Side-chain substitutions in an antibody Fv against fluoroacetyl-CoA thioesterase

The starting design is an antibody Fv modelled against bacterial fluoroacetyl-CoA thioesterase. It lies across the target's N-terminal segment, the strand that follows and an arginine-rich helix.

Target: MVDFARYIPPDASAETQRRVSKAMSVNPPRRPGGEVLSTPALVLVMERTCVRACQRYLPPGFTTVGYHLDVRHLAPLRMGEVVRVRARLEALEGNKLTFQVEAFGPNGQKIGEGIHRRAIIPIKG

Starting design: VH: QVQLVESGPGRVKPSQTLSLTCTVSGDSVSRSTAQWNWIRQPAGKELEWIGRIMHNDVTDYNPSLKSRVTISVDRSKNEFSLTLNSVTAADTAVYFCGRIGQKDVFDYWGQGTLVTVSS VL: AIQMTQSPSTLSASVGDRVTITCRASQDLDEELAWYQQKPGKAPKLLIYDASFLASGVPTRFSGSGSGTEFTLTISSLQPDDFASYYCQQDERGTTFGRGTKVEIK

Backbone model:
């Protein structure tokens, strides 16, 4: 088995910024200006930020797949506002990565937080 | 802040080895999340990424140059270096060192040094 | 490897013009694309990261847009300081730059 700890720094991390688009939004009041970041879209940015934190370190012939998300969506964020997502590696055990992930809005408001787990797998033959 | 400075001979004869050093200040070459890169640009031509060295001396090289390239770190001097073997006139270029940080962008670049390959 | 196709290769423009430069990737980059400005004899300077976010100190006349495989850098009103070459860049597995766009005075 490949020793992935040789490649991936124990403090691997990444940050992603995204402007909340209409495609990332839901509108629960169903009226103009009611668009807010959806939970699935927040989770997608969180997942992609975790991939960003580890992808460039993977040895040739490997990728990751996600298999666990435990996320709390703590506050709304309006369409047009920027979500800032930070991911940091908490643990690497064998081929399993555990990330701590946080999302922030304007002025440092916490929008969400959670844990994401990924498995390192071969890009098959 | 962070500064990168290239040094080395400005002229190398064909078939010989090009060696350059990048001296880093304001940051550590040992920082586990940073990636230390070499990039070159022939006169009037595009930027070409040569390769990088990162955590635990793991290297990643441009496939087109991989057979001739070595990048290494000297932690005691806070430097990283490029060796390019068997040079030809096609290796004449301005050589830059650059850091990639956590946003996956080159946030700091050296000033660049011209290396001419000629008899 | 990811290929980056940048257009146009050269663009002639006057001060005050709106300038648009396009970069197309061979694979989906999501929004993970950067733009750099390079003046003759100088190292490139970061303008935009994550497709649309301005680097610190970059004037607001610069903007970026796009996702997936197609990205655009726009200069809303060209200034004398903006006559330079512009490069897009991705860093998913190794680094690939576009071939550059030279913006010249008309």
């Amino acid at each position: 088995m490949v020793d992935f700890a040789r490649y991936i720094p124990p403090d691997a991390s990444a940050e992603t910024q995204r402007r909340v688009s209409k495609a990332m939004s839901v509108n629960p009041p169903r009226r103009p200006g009611g668009e807010v970041l959806s939970t699935p879209a927040l989770v997608l940015v969180m997942e992609r930020t975790c991939v960003r934190a580890c992808q460039r370190y993977l040895p040739p012939g490997f990728t990751t797949v996600g298999y666990h998300l435990d996320v709390r969506h703590l506050a709304p964020l309006r369409m047009g506002e920027v979500v800032r997502v930070r991911a940091r590696l908490e643990a690497l055990e064998g081929n399993k990565l555990t990330f701590q992930v946080e999302a922030f809005g304007p002025n440092g408001q916490k929008i969400g937080e959670g844990i994401h787990r990924r498995a390192i797998i071969p890009i098959k033959g | 802040q962070v500064q990168l400075v290239e040094s080395g001979p400005g002229r190398v004869k064909p078939s010989q080895t090009l060696s350059l050093t990048c001296t880093v200040s304001g940051d550590s070459v040992s920082r586990s999340t940073a990636q230390w890169n070499w990039i070159r640009q022939p006169a009037g031509k595009e930027l070409e990424w040569i390769g990088r060295i990162m955590h635990n001396d793991v290297t990643d090289y441009n496939p087109s140059l991989k057979s001739r390239v070595t990048i290494s770190v000297d932690r005691s001097k806070n430097e990283f270096s490029l060796t390019l073997n068997s040079v030809t006139a096609a290796d004449t270029a301005v050589y830059f060192c650059g850091r990639i940080g956590q946003k996956d962008v080159f946030d700091y670049w050296g000033q660049g040094t011209l290396v001419t390959v000629s008899s | 490897a990811i290929q980056m196709t940048q257009s146009p290769s050269t663009l002639s423009a006057s001060v005050g013009d709106r300038v648009t430069i396009t970069c197309r990737a061979s694979q989906d980059l999501d929004e993970e694309l950067a733009w750099y400005q390079q003046k003759p004899g100088k190292a490139p300077k970061l303008l935009i990261y994550d497709a649309s976010f301005l680097a610190s100190g970059v004037p607001t006349r610069f903007s970026g847009s796009g996702s997936g495989t197609e990205f655009t850098l726009t200069i809303s009103s060209l200034q004398p300081d903006d006559f330079a070459s512009y490069y897009c860049q991705q860093d998913e597995r190794g680094t690939t730059f576009g071939r550059g766009t030279k913006v010249e005075i008309k």

All structures and binding effects come from a computer model, not from measurement. Numbering is sequential along each chain; binder residues carry the label VH or VL, and all others belong to the target.

VH H55 and VH V58 rest on target P9 and Y7, while VH S32 and VH T33 meet D11 in the adjoining loop. Elsewhere, opposite charges pair up: VH K103 with target E15, VH D104 with R52 and R56, VL D30 with R18 and R48, and VL D50 with R52. Each round is compared with the parent, the best design so far.

Round 1 combines VH H55P, VL D30G and VL Y49I and is predicted to impair binding. The CDR-H2 proline still touches target P9, but glycine in CDR-L1 gives up the salt bridges to R18 and R48, and the framework isoleucine loses the hydrogen bond to Q17. These polar losses probably contribute.

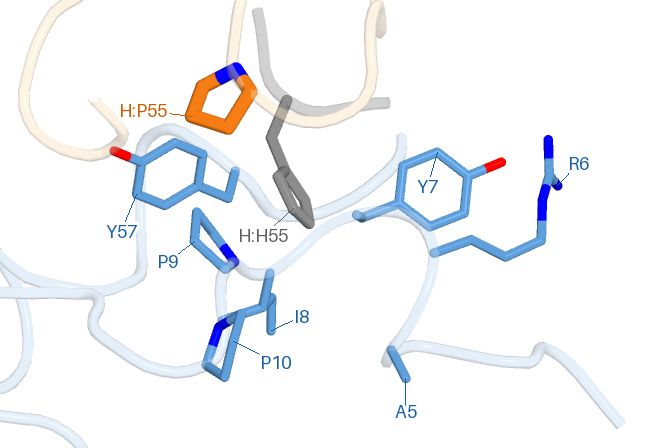
VH H55P near target P9 and Y57, with the old side chain gray, the new one orange and target residues blue. Here and below, any dashes link polar atoms that lie close in one sampled model; the discussion ignores those that don't recur across predictions.

Round 2 introduces VH D104Y, VL E32Q and VL D91V, giving a poorer predicted binder. In CDR-H3, tyrosine lies against target R52 and R56 and bonds to the R52 backbone, where aspartate forms salt bridges. A bulky ring may suit this site less well. VL Q32 stays against R52, and VL position 91 has no steady contact before or after.

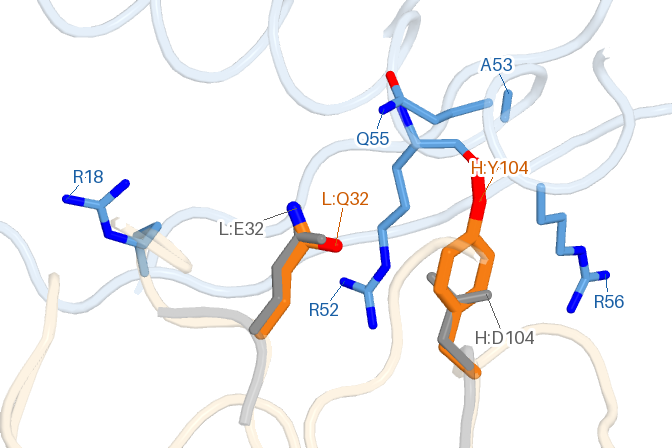
VH D104Y and VL E32Q beside target R52 and R56.

In round 3, the variant with VH K103E, VL E31V, VL E32M and VL D50Y is predicted to bind far more weakly. Salt bridges vanish between VH position 103 and target E15, VL position 31 and R18, and VL position 50 and R52. The tyrosine's new contacts along the strand, from E15 to Q17, apparently do not compensate.

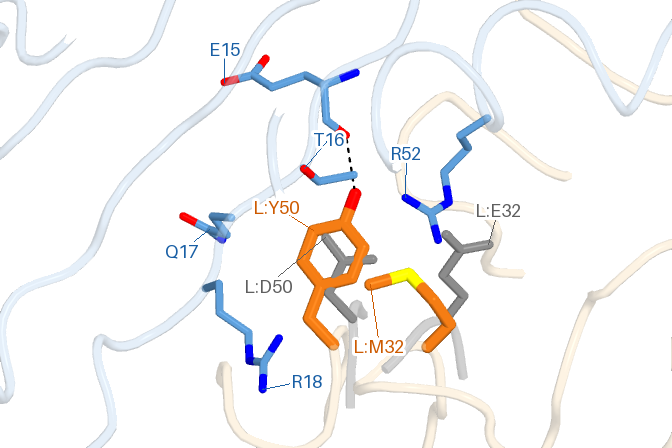
VL D50Y and VL E32M with target E15, T16, Q17 and R52.

Round 4 tests VH G101L, VL E31R and VL R93K, and predicted binding is essentially unchanged, so the parent stays. VL R31 puts a like charge beside target R18 in place of a salt bridge, and VL K93 loses a hydrogen bond to the P59 backbone. VH L101 makes no lasting contact. Neither lost interaction seems essential.

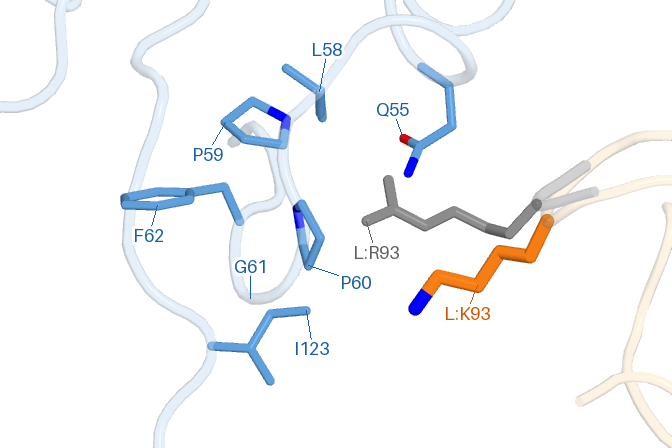
VL R93K near target P59 and F62.

Round 5 pairs VH K103E with VL F53I, and the predicted effect is negative. The CDR-L2 isoleucine covers target Q17, R18 and V82, as phenylalanine does. The charge reversal is the likelier cause, since it replaces a salt bridge to target E15 with one acid facing another.

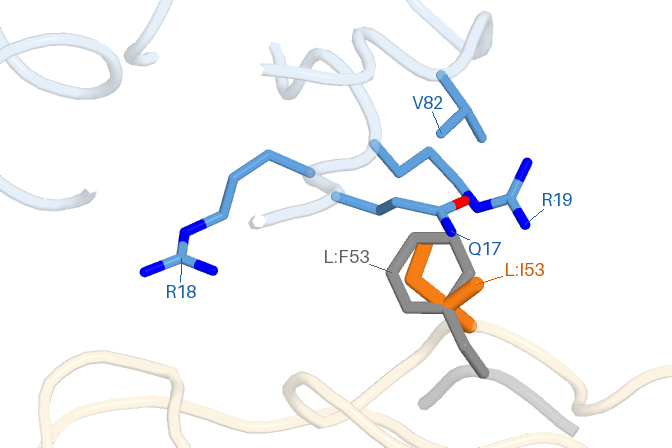
VL F53I against target Q17, R18 and V82.

Round 6, with VH T33S, VH N56D, VH V58G and VL Y49L, underperforms heavily in silico. Each position loses a hold on the target: serine on D11 and Y57, aspartate on the R6 backbone, glycine on Y7 and leucine on Q17. The cost may be the sum of these scattered losses.

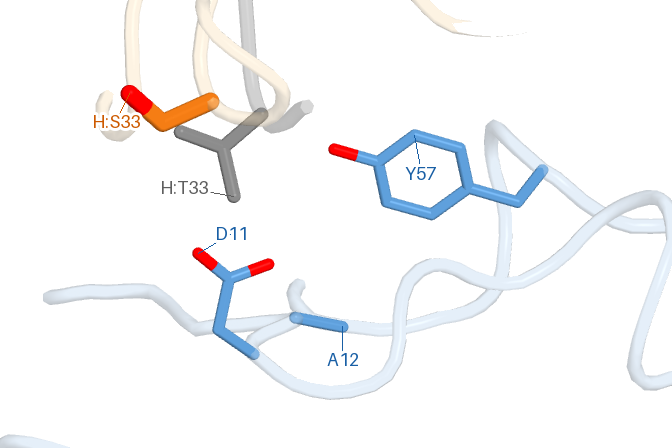
VH T33S near target D11 and Y57.

The substitutions of round 7, VL D50N, VL F53Y and VL R93Y, are predicted to impair binding severely. The model cannot place this Fv reliably, so its contacts are unknown. Removing the charge that pairs with target R52 is one plausible factor.

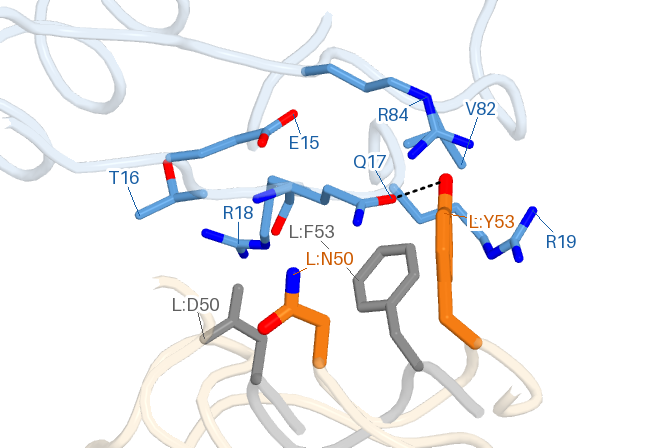
VL F53Y and VL D50N with target Q17, R18 and V82.

Round 8 brings together VL D30E, VL E32T, VL F53T and VL R93S and yields a much poorer predicted binder. The original residues reach target R48, R52, the strand around R18 and the P59 backbone. No dependable binding arrangement emerges for the variant, so contacts cannot explain the decline.

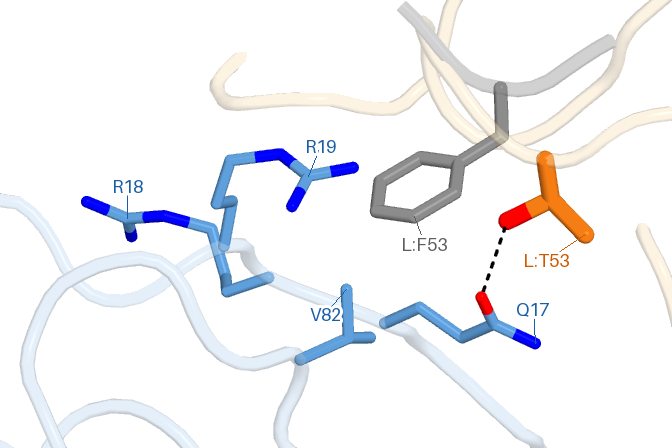
VL F53T with target Q17, R18 and V82.

Round 9 introduces VH H55Y, VH D104S and VL E92V and is predicted to improve binding. Where histidine rests only on target P9, tyrosine lies along the whole stretch from R6 to P10. VH S104 trades its salt bridges for a hydrogen bond to target R56, which also bonds to the VH G101 backbone, while VL V92 merely grazes Q55. The tyrosine's broader packing is a likely source of the gain, though it is not tested alone. All three substitutions pass into the new parent.

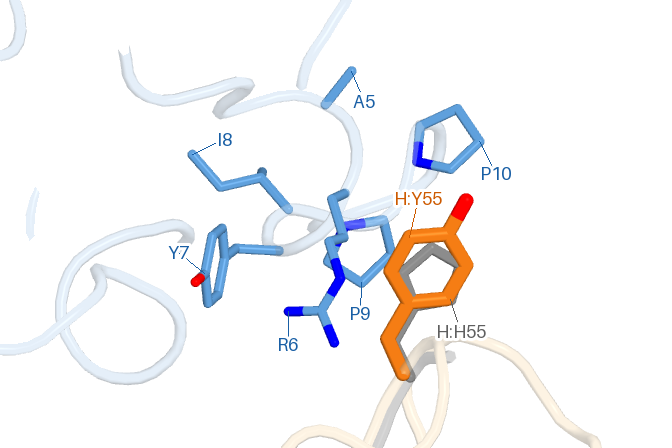
VH H55Y beside target R6 through P10.

In round 10, the combination of VH Q35L, VH N56R, VL E31Q and VL T95S outperforms the parent in silico and replaces it. The contacts offer no clear reason. VH L35 still meets target R56, and VL S95 remains off the interface. VH R56 exchanges a hydrogen bond to the R6 backbone for packing against that residue despite their like charges, and VL Q31 touches R18 without the former salt bridge.

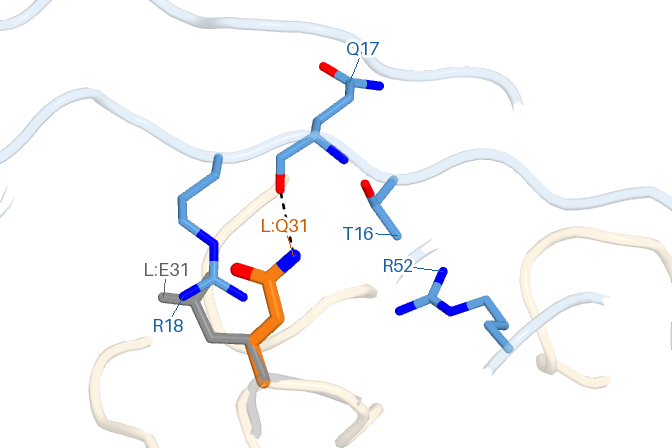
VL E31Q near target R18.

With VH R52E, VH Y55A, VL E32R and VL D50G, round 11 has a strongly negative predicted effect. The modelled complex is too uncertain to read. Judging from the parent, alanine removes the ring covering target R6 to P10, and the VL changes remove both acids paired with target R52.

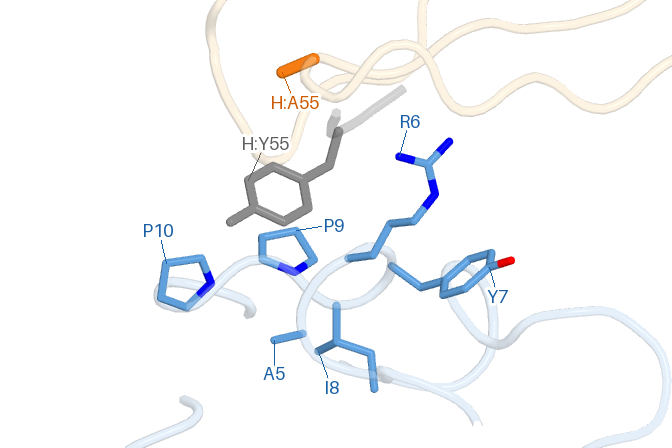
VH Y55A with target R6 through P10.

Round 12 tests VH T33K, VH Y55L and VL D30Q, and the variant is predicted to bind much more weakly. Leucine reaches only P9 of the tyrosine's patch, and glutamine loses the salt bridges to target R18 and R48. In CDR-H1, lysine gains hydrogen bonds to S13 and the D11 backbone, but neighbouring VH S32 loses its bond to D11. The losses seem to outweigh the additions.

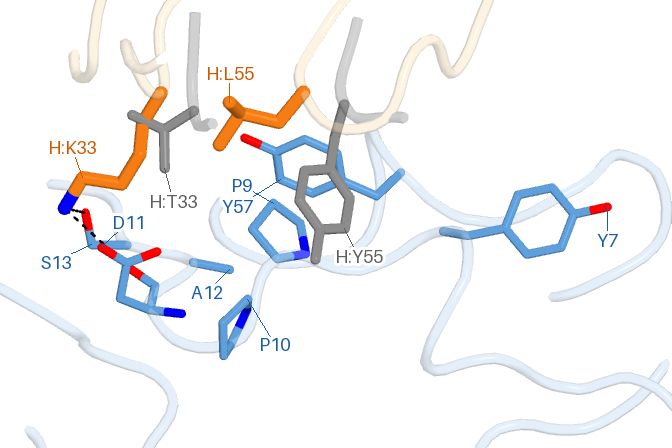
VH T33K and VH Y55L near target P9, D11 and S13.

Round 13 pairs VH A34I with VL F53I, and the result is predicted to bind more tightly, becoming the parent. VH position 34 has no steady target contact as either residue, and VL I53 retains Q17, R18 and V82. New packing appears in CDR-H3, between VH Q102 and target S13 and between VH K103 and E15, suggesting an indirect benefit. The outcome also strengthens the case against VH K103E in round 5.

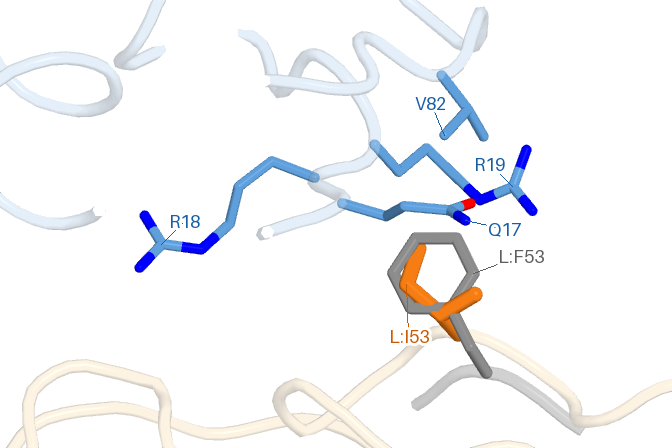
VL F53I with target Q17, R18, R19 and V82.

Round 14, with VH Y55E, VL D30S and VL V92S, underperforms in silico. Glutamate forfeits the tyrosine's packing and brings a negative charge near target D11. VL S30 hydrogen-bonds to R18 but cannot form the aspartate's salt bridges. A new bond from the VL S92 backbone to Q55 apparently falls short of making up the difference.

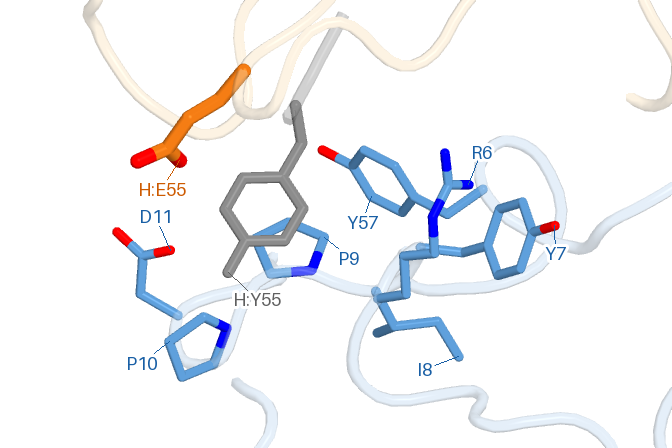
VH Y55E near target P9, P10 and D11.

Round 15 combines VL D30E, VL D50S and VL R93Y and is predicted to impair binding greatly. The longer glutamate pairs with target R48 but no longer with R18, and tyrosine loses the parent's hydrogen bond to the F62 backbone. Serine keeps the bond to the Q17 backbone but not the salt bridge to R52, hinting that charge matters at VL position 50.

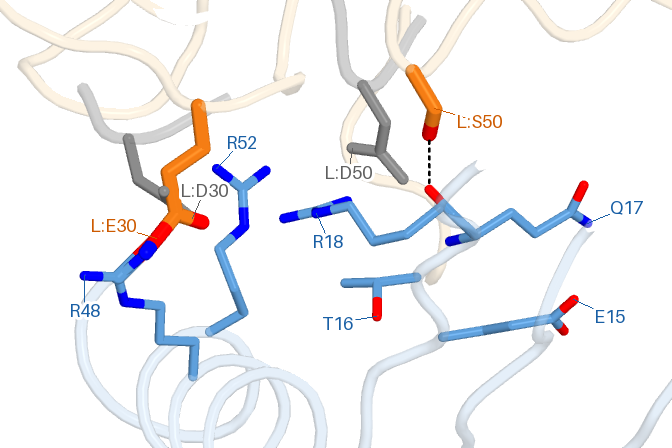
VL D30E and VL D50S with target Q17, R18, R48 and R52.

The best design is therefore that of round 13, a far better predicted binder than the start. It carries A34I, Q35L, H55Y, N56R and D104S in VH, and E31Q, F53I, E92V and T95S in VL.

Final design: VH: QVQLVESGPGRVKPSQTLSLTCTVSGDSVSRSTILWNWIRQPAGKELEWIGRIMYRDVTDYNPSLKSRVTISVDRSKNEFSLTLNSVTAADTAVYFCGRIGQKSVFDYWGQGTLVTVSS VL: AIQMTQSPSTLSASVGDRVTITCRASQDLDQELAWYQQKPGKAPKLLIYDASILASGVPTRFSGSGSGTEFTLTISSLQPDDFASYYCQQDVRGSTFGRGTKVEIK

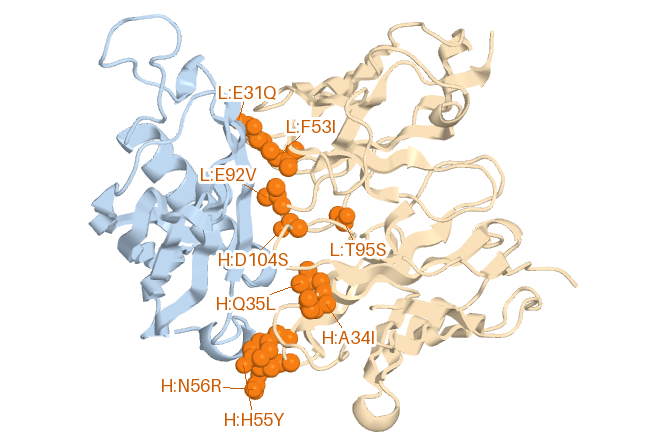
The final complex, with the target pale blue, the binder pale orange and side chains that differ from the start as orange spheres.

Because substitutions always come in groups, the preferences of single positions are inferences. The predictions favor acidic side chains facing target R18, R48 and R52, supplied by VL D30, VL E32 and VL D50. Every variant that replaces one of these underperforms, even with glutamate at VL position 30, and the drop is always large when VL D50 goes. Not every salt bridge is needed, however: the best design has glutamine at VL position 31 and a small, hydrogen-bonding serine at VH position 104.

The predictions also favor a tyrosine at VH position 55 to cover target R6 to P10, threonine at VH position 33 beside D11, and tyrosine at VL position 49 to bond with Q17. A hydrophobic side chain, isoleucine or phenylalanine, suits VL position 53 next to V82. They argue against shrinking VH Y55 and against placing an acid at VH position 55 or 103, where it would face target D11 or E15.